Mutating a minibinder against the methyltransferase RsmD

The target is the 16S rRNA (guanine(966)-N(2))-methyltransferase RsmD from Acidaminobacter: MRVIAGSKRGLKLEALEGLETRPTTDRVKEALFNLIQFEIQGSKVLDLFGGSGALGIESLSRGAEHVVFVDQSRASARVIARNLERAKFQDAAKILTQDWMAALSQLENSEFDLVFVDPPYNAALETLVLEKLDLFNLLSEDAIVVIEHPASRALPETVSGYSFLKSRHYGITALSLYRRHMNDNSNLPG

The starting binder is: PRRLIEEAWRRLLRNRQADAEYFRRNGRLPPEAQRIIRRFARDLAEEYFGDDDDDEEDEEGEELLEEVQSRIRALREAYEELLRQ

Predicted structure:
């Protein structure tokens, strides 16, 4: 797999060795970054369940300011670190080799503008992650959360603290996008 | 369209002195300025494309997308130039 656009366009990235993880295909990654293209420049990014780091590194190539990668797998963390070194993005990134809940607690009150959520296929964590991002105050105003999930599992359009933007289907994989909104704005008349 | 540019510029200028200090130290815009520019970019894209995300895939959509990108770059570059003074 490789970086599609930006300052490191064409750079080949190492994939996770061993069993097939279900990485975002180049086509799905391209479609995702087209959907969020205006959210990337200068953004603070959280790549939760980072895998090989493909999404966070693509974000850095396209002008994101900083990425925090979270993955409890040491094998994933090593691949992410090697890919960051190949891309020369080490100074713009941080890797937390921790369970996602522990990492979110550690990151409390960060102001992430863009969050990628790609949990293991069978974990069904999507709405719990949205709840914890809000609970730990991890999102800036107008932040975007991108969730990769099985197309067979529809995600709710009503989640407290978020506006559902859209869902896109690519075979058995779906991308669902949520935008953060502040509760005090929900009291406006009309 | 000119209203979006004027609103974004006005919001950026309110923090000009603090942003200039940050820019001098770091060589990049502070997070608050980046959020203003991203909000402008989102609002501008909505004005050009509306809610229909399929418009961006054809040759006309690509030309409009480049126009939107060009205006975003122009605002960013103008503000960075101002902060260098």
């Amino acid at each position: 797999m490789r970086v599609i656009a930006g300052s490191k366009r064409g750079l080949k990235l190492e994939a996770l060795e061993g069993l097939e993880t279900r990485p975002t295909t180049d086509r799905v990654k391209e479609a995702l970054f087209n959907l969020i293209q205006f959210e990337i420049q200068g953004s603070k990014v959280l790549d939760l369940f980072g895998g090989s780091g493909a999404l966070g590194i693509e974000s850095l190539s396209r002008g994101a300011e900083h990425v925090v990668f979270v993955d409890q797998s040491r094998a994933s963390a090593r691949v992410i670190a090697r890919n960051l070194e190949r891309a020369k993005f080490q100074d713009a990134a941080k890797i937390l080799t921790q369970d996602w809940m522990a990492a979110l607690s550690q990151l409390e009150n960060s102001e992430f503008d863009l969050v990628f959520v790609d949990p293991p296929y069978n974990a069904a964590l999507e709405t719990l992650v949205l709840e914890k991002l809000d609970l730990f105050n991890l999102l800036s105003e107008d932040a975007i959360v991108v969730i990769e999930h099985p197309a067979s599992r529809a995600l709710p359009e009503t989640v407290s603290g978020y506006s559902f933007l859209k869902s896109r289907h690519y075979g058995i994989t779906a991308l669902s996008l949520y935008r953060r909104h502040m509760n005090d704005n929900s009291n406006l008349p009309g | 369209p000119r209203r979006l540019i004027e609103e974004a510029w006005r919001r950026l200028l309110r923090n000009r002195q603090a942003d200039a200090e940050y820019f001098r130290r770091n060589g990049r815009l502070p997070p608050e300025a980046q959020r203003i520019i991203r909000r402008f970019a989102r609002d501008l894209a909505e004005e050009y494309f509306g809610d229909d995300d399929d418009d961006e895939e054809d040759e006309e959509g690509e030309e409009l997308l480049e126009e939107v990108q060009s205006r975003i770059r122009a605002l960013r570059e103008a503000y960075e130039e101002l902060l260098r003074q």

All structures and changes in binding described here are computed predictions, not laboratory measurements.

The first mutant combines Q34N, R42M and D53P. On the binder's second helix, Gln34 rests against the target's Gly42, while Arg42 forms salt bridges with the target's Glu39 and Asp142 and lies close to its like-charged Arg179. Binder Asp53, in a loop, grazes the target's Lys166 and Arg168. Relative to the starting design, these mutations greatly weaken the predicted association, and no reliable complex emerges. Methionine cannot replace the salt bridges and proline restricts the loop, but the effects cannot be separated here.

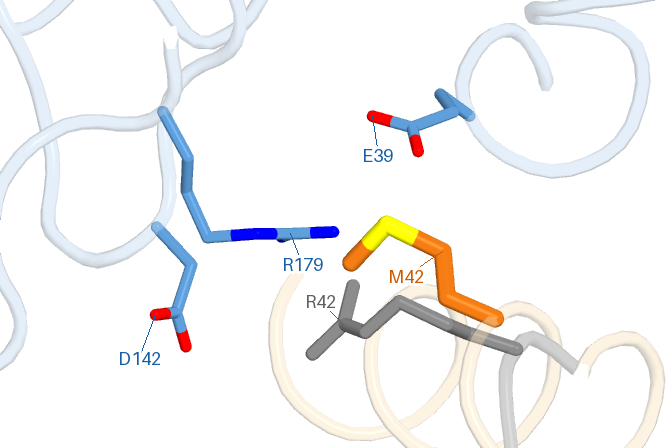
R42M beside the target's Glu39, Asp142 and Arg179, with the old side chain in gray, the new one in orange and target residues in blue. The close-ups each come from a single predicted structure, whose polar contacts are dashed; the discussion ignores those that don't recur across predictions.

Next is Q34N alone, shortening the binder amide that rests on the target's Gly42. It seems to enhance predicted affinity, and this mutant becomes the current lead. Asparagine touches the same glycine, so the local contacts do not explain the gain. It does suggest that the earlier loss came from R42M, D53P or both.

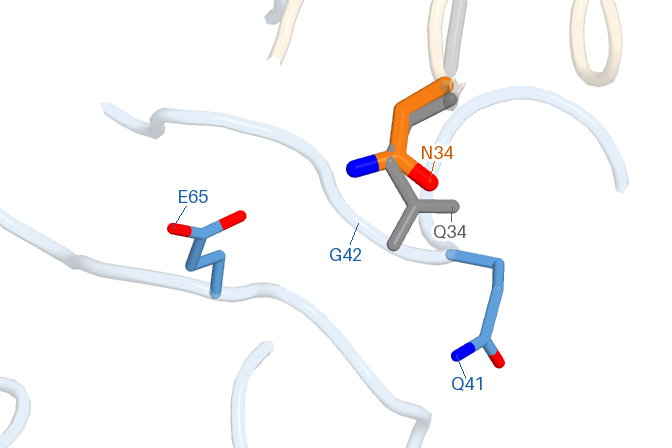
Q34N with the target's Gln41, Gly42 and Glu65.

R28L, R39S and D53E come together. In the current lead, Arg28 pairs from a loop with the target's Glu65, Arg39 pairs from the second helix with its Asp142, and Asp53 forms salt bridges with its Lys166 and Arg168. The combination is expected to weaken binding severely, and the binder finds no convincing position. Removing positive charges that face target carboxylates is a plausible cause, though the longer acid at position 53 may contribute.

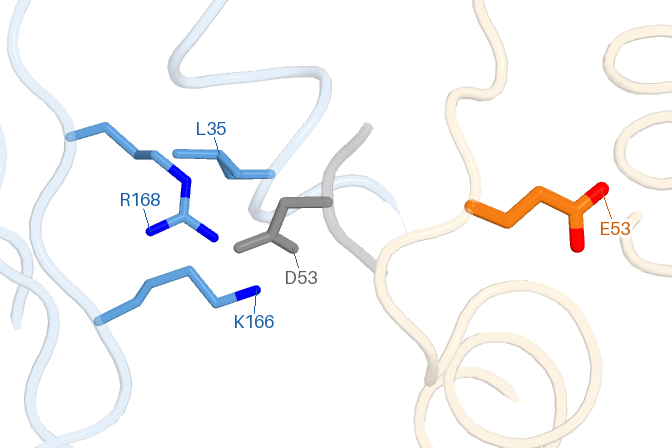
D53E, laid onto the earlier design's pose, with the target's Leu35, Lys166 and Arg168.

The next mutant carries N15G, E57P and D58T. Asn15, in the binder's first helix, and Asp58, in its acidic loop, have no persistent contact with the target, and Glu57 only brushes the target's Asn34. Following these mutations, the target is predicted to be bound far worse than by the current lead, with no dependable pose. Lost contacts hardly explain this. Glycine may destabilize the helix, or the loop may change shape.

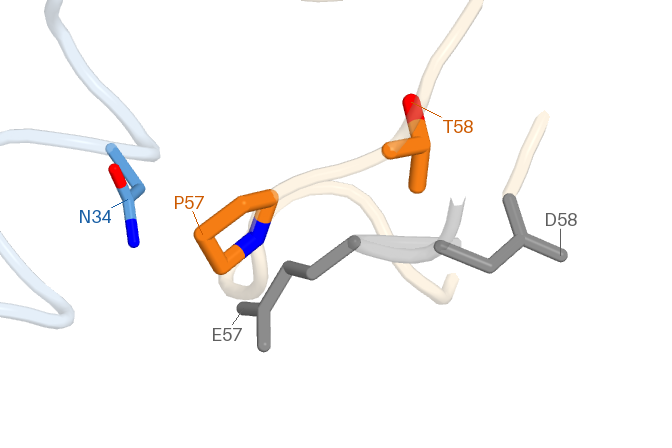
E57P and D58T near the target's Asn34.

R28K, R35Y and L65M touch separate parts of the interface. Binder Arg28 pairs with the target's Glu65. Arg35, on the second helix, forms salt bridges with the target's Glu111 and Asp113, hydrogen-bonds to the Glu111 backbone and lies against Ser140. Leu65, on the third helix, packs against the target's Gln37 and Phe38. Their predicted effect on binding is to weaken it sharply, leaving no trustworthy complex. I suspect R35Y most, since it puts a neutral ring against an acidic patch while the others are conservative, but it is never tested alone.

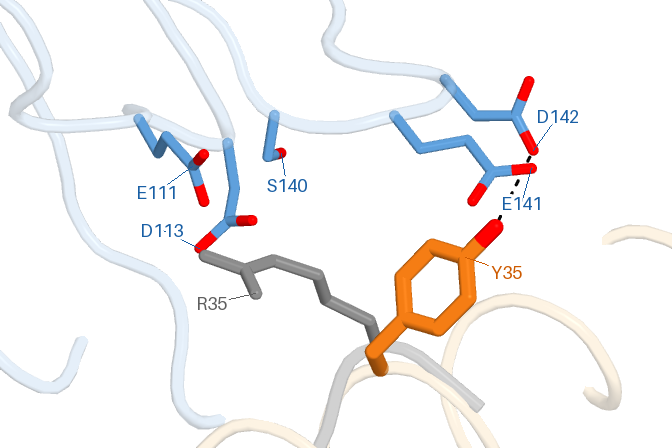
R35Y with the target's Glu111, Asp113, Ser140, Glu141 and Asp142.

L65F changes only the binder leucine that lies against the target's Gln37 and Phe38. Relative to the current lead, it weakens the modelled association. Phenylalanine reaches the same partners, so the ring finds nothing new, and its bulk probably fits less well than leucine does.

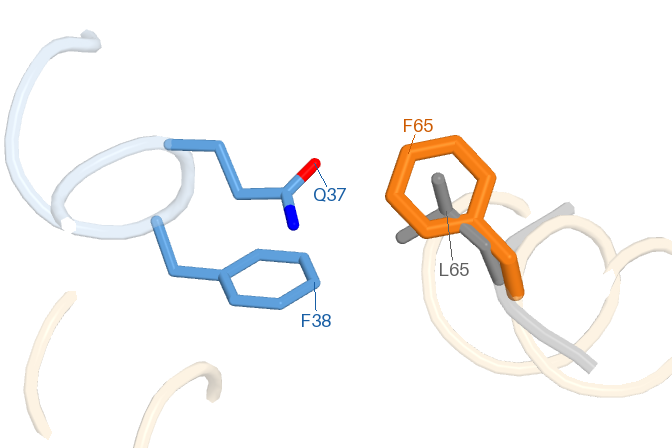
L65F beside the target's Gln37 and Phe38.

Then come R39N, A45V and E57D. Binder Arg39 pairs with the target's Asp142, Ala45 on the same helix sits against its Phe38, and Glu57 skims its Asn34. Together they seem to diminish predicted affinity greatly. Asn39 hardly reaches Asp142, Val45 still meets Phe38, and Asp57 has no lasting contact. Binder Arg42 also trades its salt bridge with Asp142 for a hydrogen bond to that residue's backbone, while Arg35 and Arg38 lose hydrogen bonds to the target's backbone. Poorer charge pairing at Asp142 is a likely reason, although valine could also crowd the helix against Phe38.

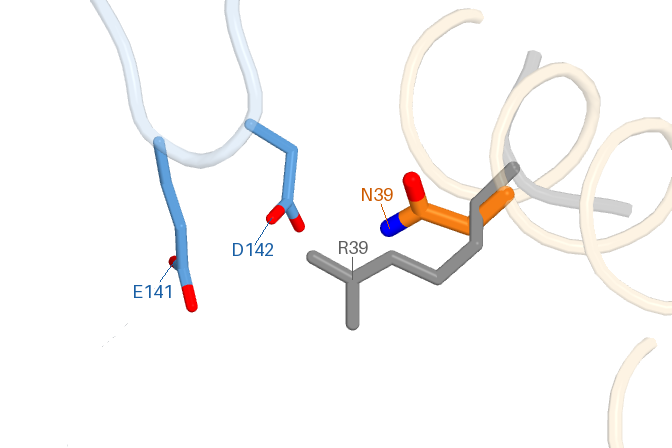
R39N with the target's Glu141 and Asp142.

Another mutant combines L29I, L65D and R76L. Binder Leu29, in a loop, has a glancing contact with the target's Glu65. On the third helix, Leu65 packs against the target's Gln37 and Phe38, and Arg76 against its Gln41. These mutations are expected to weaken binding drastically, and no credible pose remains. Aspartate puts a charge against an aromatic ring, which, alongside L65F, suggests that position 65 prefers a medium-sized aliphatic side chain. The accompanying mutations may share the blame.

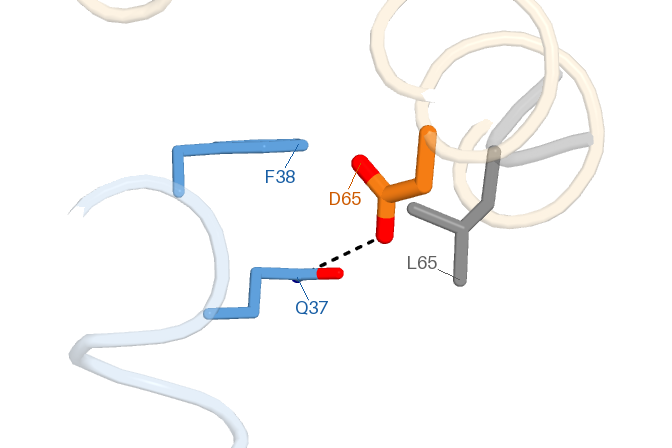
L65D beside the target's Gln37 and Phe38.

R38K alters a residue in the middle of the binder's second helix. Arg38 forms a salt bridge with the target's Asp113, hydrogen-bonds to the backbone of its Gln41 and Gly42, and packs against its Glu39 and Ser43. Following R38K, the target is predicted to be bound much worse than by the current lead, and the complex is no longer well defined. Lysine keeps the charge, so charge alone appears insufficient. The broad, flat guanidinium can donate hydrogen bonds in several directions, and lysine's amine probably cannot span the same acceptors.

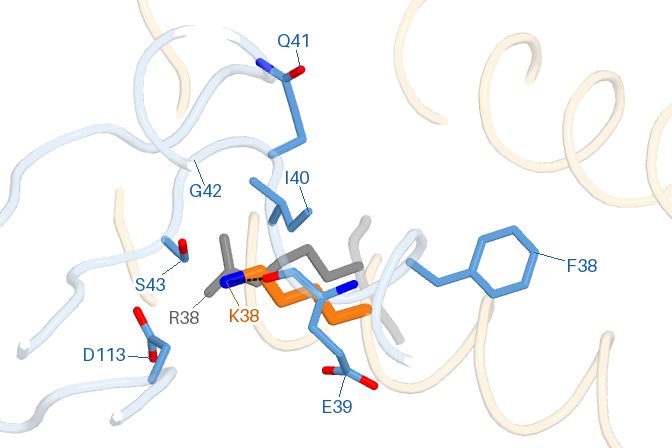
R38K with the target's Phe38 through Ser43 and Asp113.

R42D reverses the charge of the binder arginine that bridges the target's Glu39 and Asp142, next to its Arg179. What this does to binding, in the prediction, is weaken it greatly, with no reliable placement of the binder. An acid might seem to suit Arg179, but repulsion from the carboxylates and loss of the salt bridges presumably outweigh any benefit.

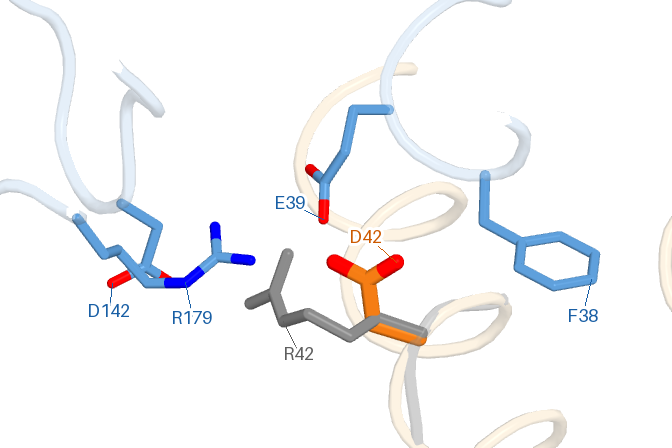
R42D, laid onto the earlier design's pose, with the target's Phe38, Glu39, Asp142 and Arg179.

D52E, D54K and E57P all fall in the binder's acidic loop. Neither aspartate keeps a contact with the target, and Glu57 only brushes its Asn34. Relative to the current lead, the mutations strengthen the predicted association, and this mutant takes over, with Q34N retained. The new side chains touch little: Glu52 stays clear, Lys54 grazes the target's Asn34, Leu35 and Phe38, and Pro57 grazes Asn34. However, the unchanged binder Asp55 now packs against the target's Ala31 and Leu35 and makes a backbone hydrogen bond to its Asn34. Binder Arg35 meanwhile loses its hydrogen bond to the Glu111 backbone and its contact with Ser140.

Proline's rigidity and reduced repulsion within the loop may help it settle onto the target, though no single mutation can be credited. E57P is evidently tolerable here, which points toward N15G or D58T in the earlier mutant that contained it.

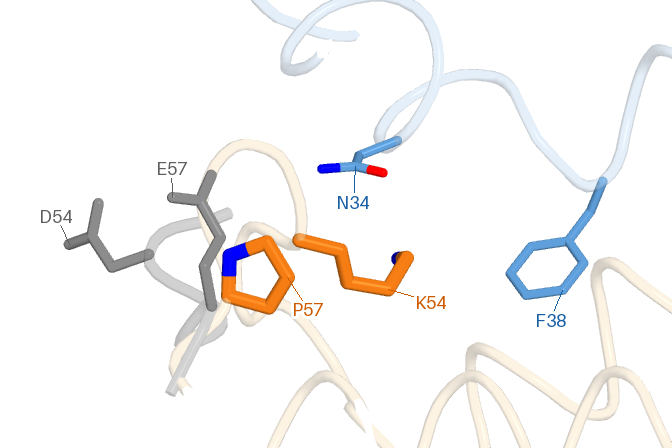
D54K and E57P near the target's Asn34 and Phe38, with the old binder laid onto the new pose.

The following mutant carries I37L, D58T and Q69R. Binder Ile37, in the second helix, and Asp58 make no regular contact with the target, whereas Gln69, in the third helix, hydrogen-bonds to its Gln37 and packs against its Phe38. The set seems to diminish predicted affinity substantially. The binder shifts, and none of the new side chains holds a contact. Binder Arg38 gains a salt bridge with the target's Glu39 and Ile72 meets its Gln41, but Arg38 loses its hydrogen bond to the Gln41 backbone and Arg35 loses its salt bridges with Glu111 and Asp113. Gln69 may help hold the helices in register, although D58T has now appeared in two poor mutants and remains a suspect.

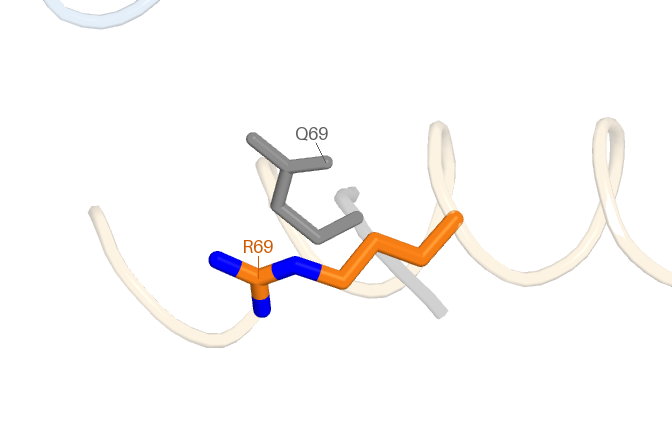
Q69R, with the old binder laid onto the new pose and no target residue close enough to draw.

G61Q replaces a glycine in the binder's third helix that has no sustained contact with the target. It is expected to leave binding about as it is, and the current lead stays. Gln61 also remains clear of the target, and although binder Arg35 regains its contact with Ser140, that brings no evident benefit.

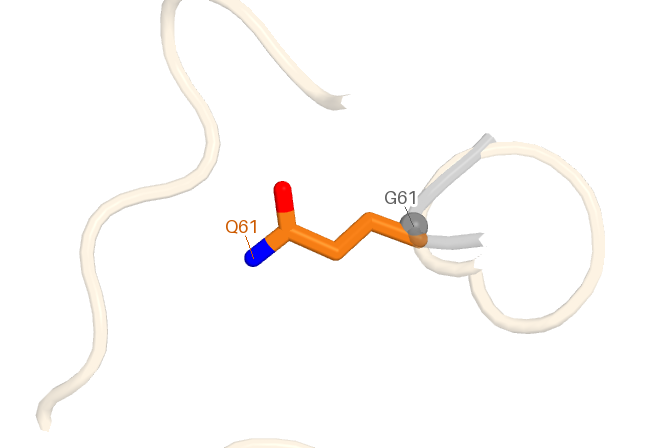
G61Q, with no target residue close enough to draw.

R42P, D53E and P57D are made together. Binder Arg42 pairs with the target's Glu39 and Asp142, Asp53 pairs with its Lys166 and Arg168, and Pro57 lightly touches its Asn34. Following these mutations, the target is predicted to be bound far worse than by the current lead, and no convincing pose is found. Proline removes the salt bridges at position 42 and probably disrupts the helix. That could be enough, so we learn little about the loop mutations.

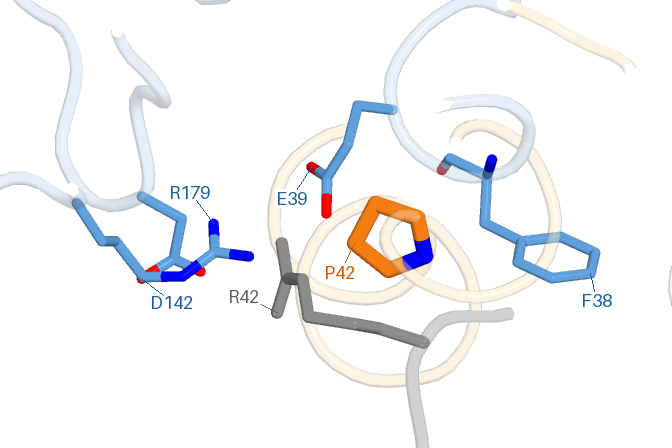
R42P, laid onto the earlier design's pose, with the target's Phe38, Glu39, Asp142 and Arg179.

P30S changes a binder loop proline that does not steadily touch the target. Its predicted effect on binding is to leave it essentially unchanged, so it is not carried forward. Serine makes no lasting contact either, and the loop apparently manages without proline's rigidity here.

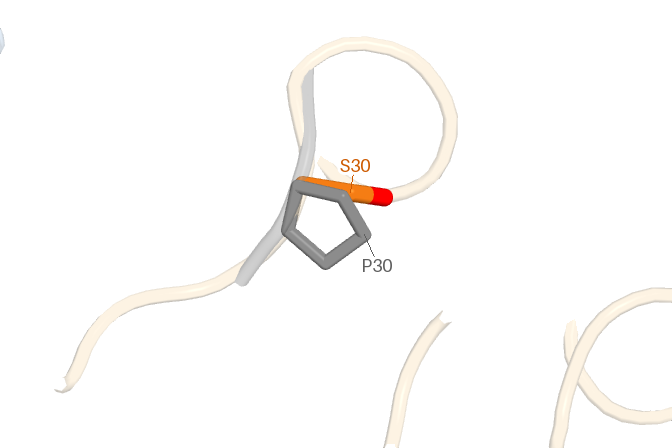
P30S, with no target residue close enough to draw.

R16P, D53G and E62R are combined next. Binder Arg16 and Glu62, in the first and third helices, have no stable target contacts, while Asp53 forms salt bridges with the target's Lys166 and Arg168. Relative to the current lead, the mutations greatly weaken the computed association, leaving no dependable complex. Glycine gives up those salt bridges and proline may break the first helix, and either could account for the loss.

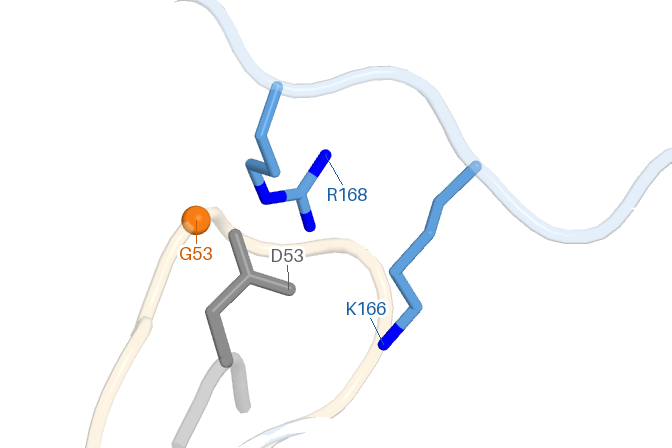
D53G, laid onto the earlier design's pose, with the target's Lys166 and Arg168.

The best design overall carries Q34N, D52E, D54K and E57P. It has a confidently modelled interface and is predicted to bind far better than the starting design. Its sequence is: PRRLIEEAWRRLLRNRQADAEYFRRNGRLPPEANRIIRRFARDLAEEYFGDEDKDEPDEEGEELLEEVQSRIRALREAYEELLRQ

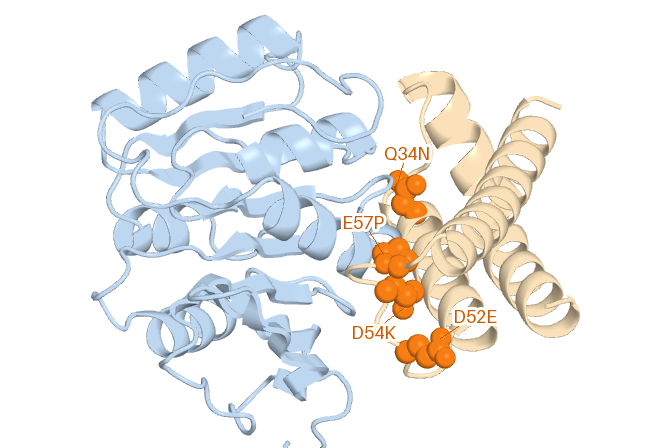
The final complex, with the target in pale blue, the binder in pale orange and side chains that differ from the start as orange spheres.

Against this target, the predictions favor a helix that presents arginines to an acidic surface: binder Arg35 to Glu111 and Asp113, Arg38 to Asp113 and the backbone of Gln41 and Gly42, Arg39 to Asp142, and Arg42 to Glu39 and Asp142. Binder Arg28 adds a pairing with the target's Glu65. The evidence is clearest at position 38, where even lysine falls far short, and at 42, where aspartate does. At binder position 34, asparagine is preferred to glutamine.

The predictions also favor small and aliphatic side chains around the target's Phe38, supplied by binder Ala41, Ala45, Leu65, Val68 and Ile72, with Gln69 hydrogen-bonding to the target's Gln37. The binder's loop appears best placed when Asp53 meets the target's Lys166 and Arg168, Asp55 lies against its Ala31 and Leu35 and hydrogen-bonds to its Tyr170, and Glu56 pairs with its Arg27. They argue against replacing the interface arginines or enlarging Leu65 to phenylalanine and, less firmly because the mutations came in groups, against a charge at position 65, changes to Asp53, Asp58 or Gln69, and proline or glycine introduced into the helices.